Designing an antibody Fv against a Kangiellaceae DUF4288 domain-containing protein

Target: MKVFVIETHLLGGEQDHGVFECQENAQKYIEQNDSLHGSPEVLQLTVIGHIEQIGVVYAASSYDAEQDLLFFESVYGNRDDAQQAAGANGLVLRRKIIKKSDF

Starting Fv, numbered sequentially along each chain: VH: QVQLQESGPGLVKPSETLSLTCTVSGYSISGYYLWGWIRQPPGKGLEWIGSIDHSGRTYYNPSLKTRVTISVDTSKNQFSLKLSSVTAADTAVYYCARGLLISENGFTPKHPLFYIWGQGTMVTVSS VL: QSALTQPPSASGSPGQSVTISCTGTSSDIGGYDLVSWYQQHPGKAPKLMIYEVDSRMSGVPDRFSGSKSGNTASLTVSGLQAEDEADYYCSSGADGSTLVFGGGTKLTVL

This is the structural model for those sequences.
């Protein structure tokens, strides 16, 4: 399963603005939100692992202690795979996929 | 390892300004994180005072927002709280904390999530 | 109403399960899956235990679990141990990227 996220290219600053079902809506979000900083672009990702709940993915970020930053790894279909990717000091966030009809 | 330490006067007179500083050690303050102040009156629960994010945007508890200023000094690796016109009701342990703004998706309000806390400092408002 | 409602106390014997409730409104707990739970031992700072309703922080035992139904969130502590004796606070986001806490629940292990 493929999903679309917004990459802002801001180191350590920008919050993600959601996980989109379709590229068009992610691109429309960028165009409609002049307040997005950096150079926002749509990144396509393949959901990794078994999908436990329809419409839900898990975003995993690992922690780099040298830079004191969380680095986004990927989106996962289940919490266990996301937690393994995030590691002991990382962060796993549950994300509801923004459906095409929600735009 | 990131550590947060509150500092400031332990005693403040009524009507004056309470001023606290949180010193961050172990790592530099970065633009990714949220910085917040939370207080706890003796024998009572937690109350969020406010936060400052990576862009310098501040978010304040509506009940306090006319009296609160939160700021960051990146050159000293510190962030600060000023609470004006204090009364005995402002007597509390004050905590500084580091966290993140999180949301379910790009359409819901973002919320503070604080996971690194200072030890707290007691401030008494008394004449 | 701006605060979340928790029972002031709860108790259980070692090995039992205890559930602490946290009731808000459709504008906070009922509207979003962004409830958190903090543990506070006497004289210590709060520790984040659960976030996003049911997600455990790293190092938190799986005997701590969270759930939500309607406007009420719950923290369940199973297999109760002496070190679980502490104050527990729920929190939820509110309008304008703000945060509200519950009044706290003192958990006693008998």

All structures and binding outcomes here are computed, and none has been checked experimentally.

1. The binder gets heavy-chain L100I and light-chain S55R, and its predicted grip loosens sharply. Leu100 packed against target Leu70, and Ser55 hydrogen-bonded to target Arg79. The variant has no reliable pose, but placing one arginine beside another could cause repulsion.

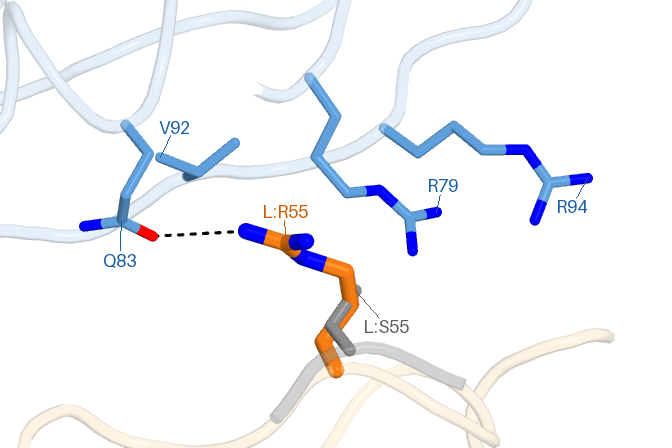
Light-chain S55R near target Arg79 and Arg94, with the old side chain gray, the new one orange and target residues blue. Each close-up shows one of several predicted models, with close polar atoms joined by dashes; only those that persist from model to model count as bonds in the text.

2. For heavy-chain L34I and G106P, predicted binding moves upward. Position 34 makes no lasting contact either way. Gly106, in CDR-H3, only grazed target His17, Gly18, Tyr29 and Ile98, whereas proline packs against all four. Its ring plausibly fills space and stiffens the loop, though Ile34 could help indirectly. Both swaps enter the baseline.

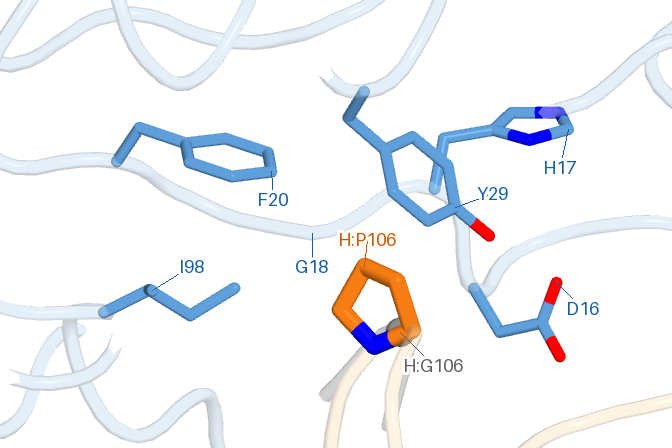
Heavy-chain G106P with target His17, Gly18, Tyr29 and Ile98.

3. When heavy-chain R98Y and light-chain D54E go into the baseline, predicted binding declines steeply. Arg98 formed a salt bridge with target Asp68, and Asp54 paired with target Arg79 and Arg94. No dependable pose emerges. Tyrosine lacks the charge, and glutamate may be too long.

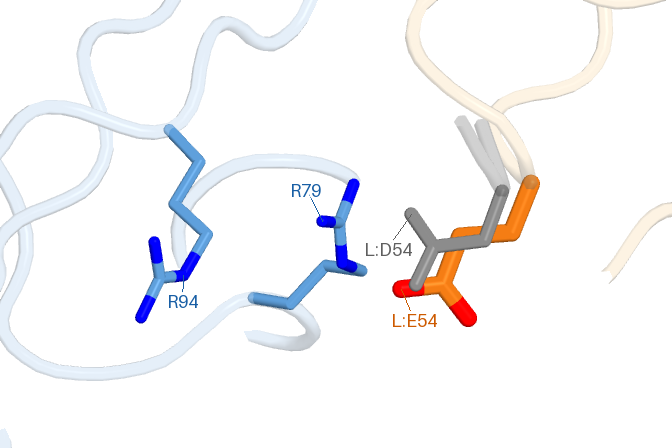
Light-chain D54E with target Arg79 and Arg94.

4. After heavy-chain S55H, I102N and P106H, modelled binding deteriorates badly. Ser55 lay against target His37, Ile102 against target Leu93, and Pro106 against the target's Tyr29/Ile98 patch. The new pose is uncertain, but putting polar groups into two hydrophobic contacts is a plausible cost.

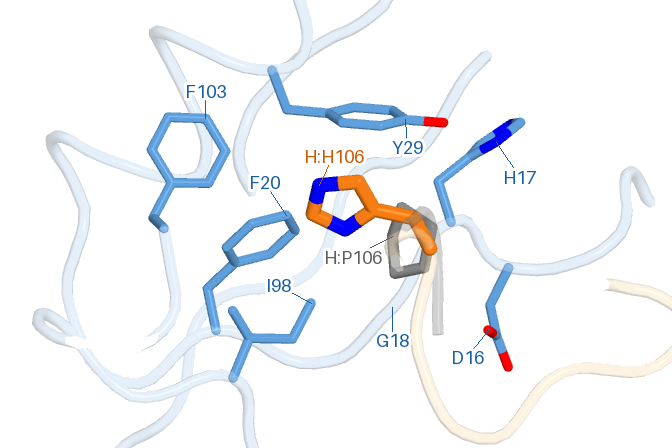
Heavy-chain P106H with target His17, Gly18, Tyr29 and Ile98.

5. The mutant with heavy-chain Y32R and S103D plus light-chain S55G looks like a predicted improvement. Arg32 gives up tyrosine's packing on target Leu10 and Leu11. Asp103 drops serine's bonds to target Asp16 but adds a salt bridge to target Arg95, replacing light-chain Glu52 there. Gly55 loses its hydrogen bond to target Arg79, and light-chain Tyr51 gains one. Credit can't be divided, and all three carry forward.

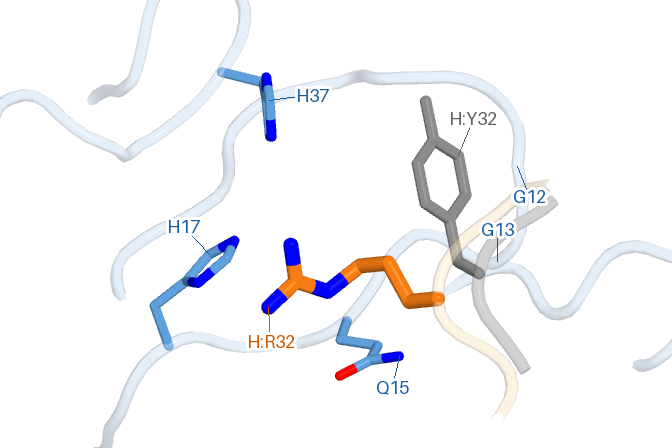
Heavy-chain Y32R near target Gly12, Gly13 and His37, with the old binder overlaid on the new pose.

6. Heavy-chain R32L and Y33T with light-chain Y51D greatly loosen the predicted grip. The pose changes, and Leu32 loses arginine's glancing contacts. Thr33 lacks tyrosine's hydrogen bond to the target's Asp68 backbone. Asp51 forms a salt bridge with target Arg79 but abandons target Val92, so the extra charge pair apparently can't compensate.

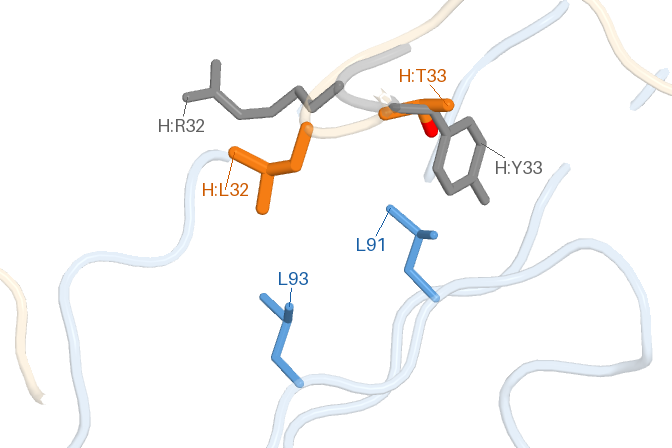
Heavy-chain R32L and Y33T with target Leu91 and Leu93, the old binder overlaid on the new pose.

7. For heavy-chain F107L and light-chain S58L, predicted binding shows no clear movement. Leu107 covers target Tyr29, Ile98 and Phe103 as phenylalanine did, suggesting that aromaticity is optional. Leu58 still touches target Ala88 but loses serine's hydrogen bond to its backbone. Neither swap is kept.

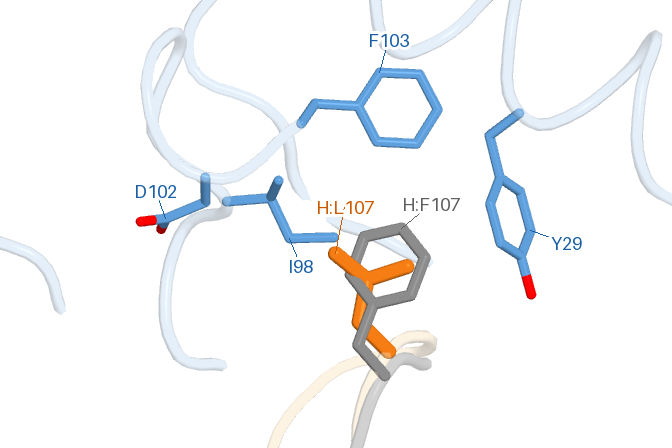
Heavy-chain F107L with target Tyr29, Ile98 and Phe103.

8. With heavy-chain E104D and light-chain D54L introduced, predicted binding falls a long way. Glu104 held target Lys96 through packing, a backbone hydrogen bond and a salt bridge, while the shorter aspartate hardly reaches it. Leu54 rests against target Arg79 but forfeits the salt bridges to it and Arg94. Both reach and charge seem to matter.

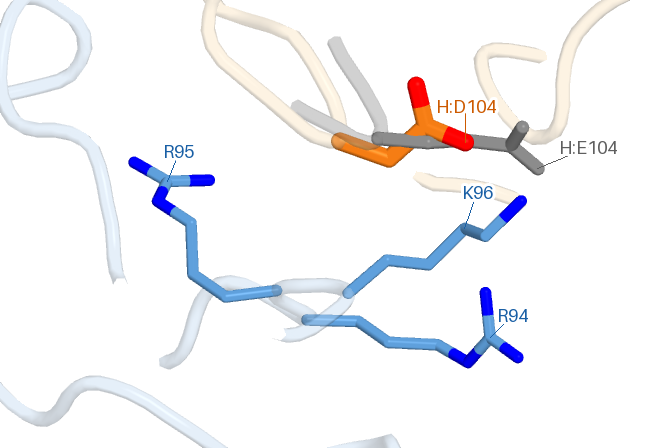
Heavy-chain E104D with target Arg94, Arg95 and Lys96.

9. Following the reversions heavy-chain P106G and light-chain G55S, computed binding is much poorer. Gly106 trades proline's broad packing for a backbone hydrogen bond to target Tyr29. Ser55 bonds to target Arg79 again, while light-chain Tyr51 and Glu52 lose hold of it. This supports the earlier swaps without separating them.

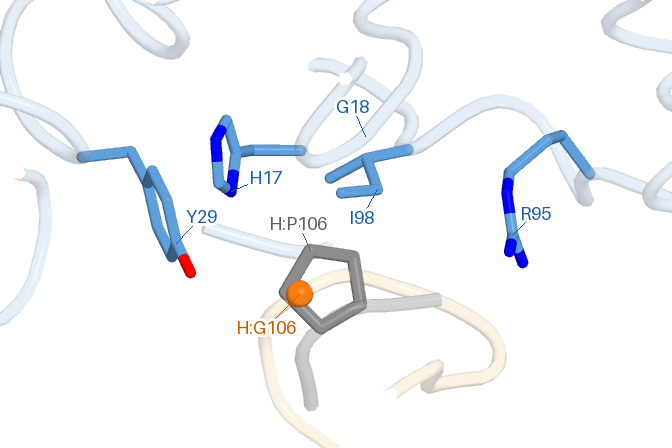
Heavy-chain P106G with target His17, Gly18, Tyr29 and Ile98.

10. Honestly, the heavy-chain Y27D and F107W mutant looks like a big step backward in the prediction. Tyr27 bonded to the target's Ala65 and Glu66 backbone and packed along Glu66 to Asp68. Aspartate instead puts negative charge beside target Asp68, which loses its salt bridge to heavy-chain Arg98. Trp107 keeps target Ile98 and Phe103 but misses Tyr29, perhaps through excess bulk.

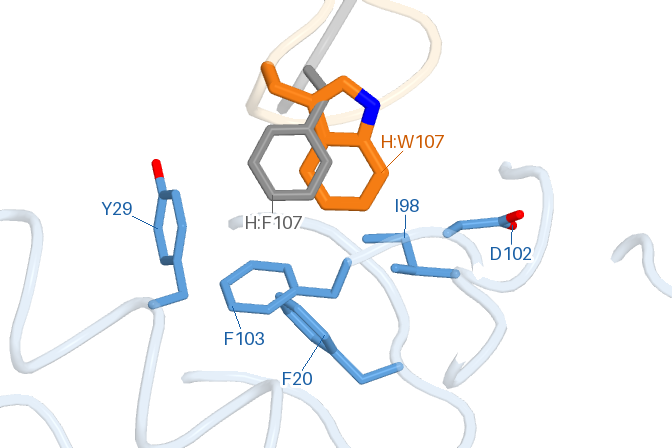
Heavy-chain F107W with target Tyr29, Ile98 and Phe103.

11. The binder takes heavy-chain L100G and light-chain Y51F, and its modelled hold slackens drastically. No trustworthy pose results. Glycine has no side chain to replace Leu100 against target Leu70 and Leu91. Phenylalanine lacks the hydroxyl that Tyr51 offered target Arg79 and the Val92 backbone. Either loss could be responsible.

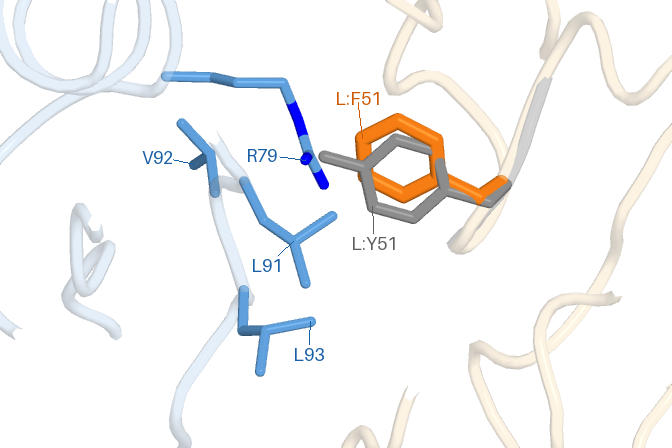
Light-chain Y51F near target Arg79 and Val92, with the variant overlaid on the earlier pose.

12. For heavy-chain Y27R and light-chain G55S, the predicted direction is downward. Arg27 preserves tyrosine's hydrogen bonds to the target backbone but stops packing on Glu66 and Gln67. Ser55 again engages target Arg79 while light-chain Tyr51 and Glu52 let go. That repeat suggests serine competes with these neighbours.

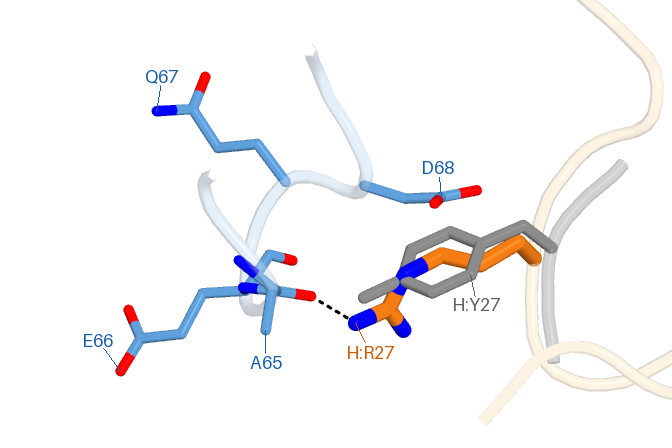
Heavy-chain Y27R with target Ala65, Glu66, Gln67 and Asp68.

13. When heavy-chain R32S and W35R are introduced, predicted binding improves. Arg32 merely brushed the target, whereas Ser32 packs on target Glu14 and forms a backbone-to-backbone hydrogen bond with it. Heavy-chain His54 also settles against target His37. A small residue may allow a closer approach, though position 35, without steady contact either way, could act indirectly. Both join the baseline.

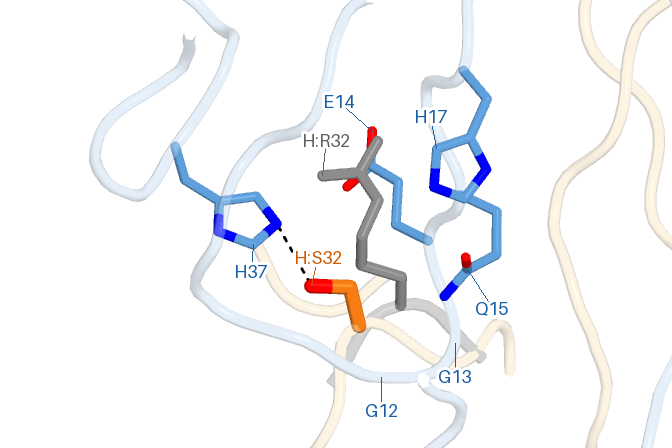
Heavy-chain R32S with target Gly12, Gly13, Glu14 and His37.

14. After heavy-chain Y33H and H54N plus light-chain D33N, predicted binding worsens considerably. Tyr33 spanned target Gly12, Gly13 and Asp68, and His54 engaged target Glu14 and His37. Neither smaller replacement holds a contact. Neutral Asn33 loses aspartate's salt bridge to target Lys96 and its backbone bond to Arg94.

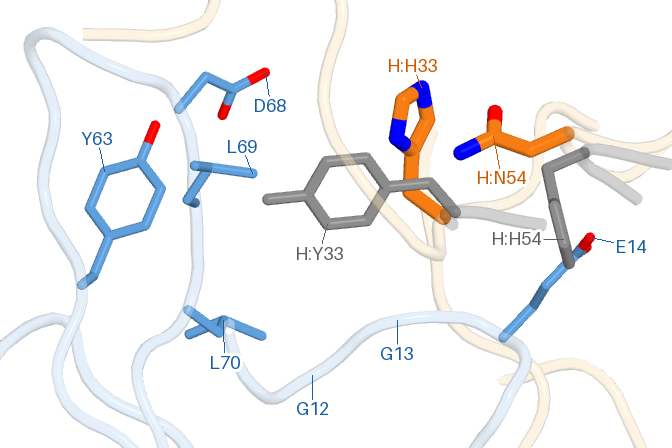
Heavy-chain Y33H and H54N with target Gly12, Gly13, Glu14 and Asp68.

15. The light-chain E52L, R56K and M57G mutant looks like a major predicted setback. Leu52 retains packing on target Leu93 but loses glutamate's salt bridge to Arg79 and hydrogen bonds with Arg94. Gly57 gives up methionine's contact with target Leu91. Arg56 only skimmed target Gln83, so its swap probably matters least.

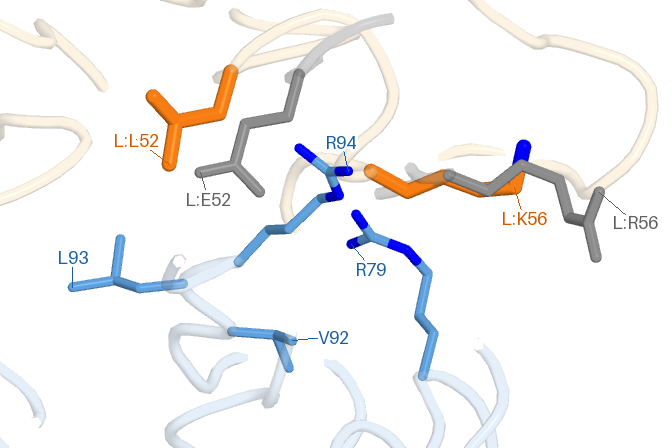
Light-chain E52L and R56K with target Arg79, Leu93 and Arg94.

The best design comes from trial 13 and carries heavy-chain Y32S, L34I, W35R, S103D and G106P plus light-chain S55G. It has a confidently modelled interface and is predicted to bind far better than the start.

Final Fv: VH: QVQLQESGPGLVKPSETLSLTCTVSGYSISGSYIRGWIRQPPGKGLEWIGSIDHSGRTYYNPSLKTRVTISVDTSKNQFSLKLSSVTAADTAVYYCARGLLIDENPFTPKHPLFYIWGQGTMVTVSS VL: QSALTQPPSASGSPGQSVTISCTGTSSDIGGYDLVSWYQQHPGKAPKLMIYEVDGRMSGVPDRFSGSKSGNTASLTVSGLQAEDEADYYCSSGADGSTLVFGGGTKLTVL

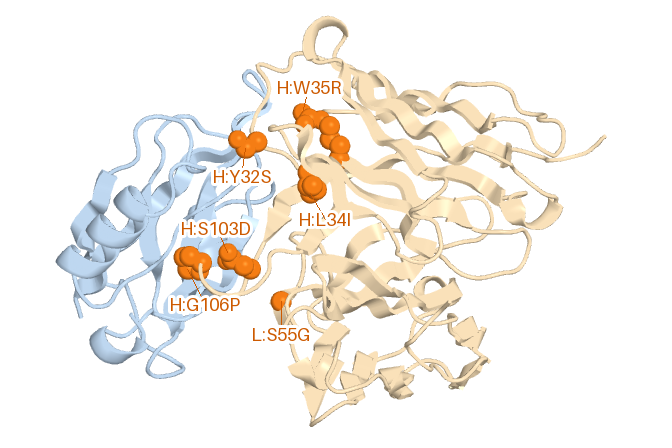
The final complex, with the target pale blue, the binder pale orange and changed side chains as orange spheres.

So what does this target want? Bearing in mind that every swap came in a group, the predictions favor acids facing its basic residues: light-chain Glu52 and Asp54 at Arg79 and Arg94, heavy-chain Asp103 at Arg95, and heavy-chain Glu104 and light-chain Asp33 at Lys96. Target Asp68 suits heavy-chain Arg98, with heavy-chain Tyr27 and Tyr33 alongside.

They also favor nonpolar cover: heavy-chain Leu100 on target Leu70 and Leu91, heavy-chain Ile102 on target Leu93, and heavy-chain Pro106 with Phe107 or Leu107 on the target's Tyr29/Ile98 patch. Light-chain Tyr51 supplies both packing and hydrogen bonding, with glycine nearby at 55. Small heavy-chain Ser32 and His54 suit target Glu14.

The predictions argue against like charges near target Asp68 or Arg79, neutralizing or resizing the paired acids, and shrinking the contacting tyrosines or making the hydrophobic contacts polar.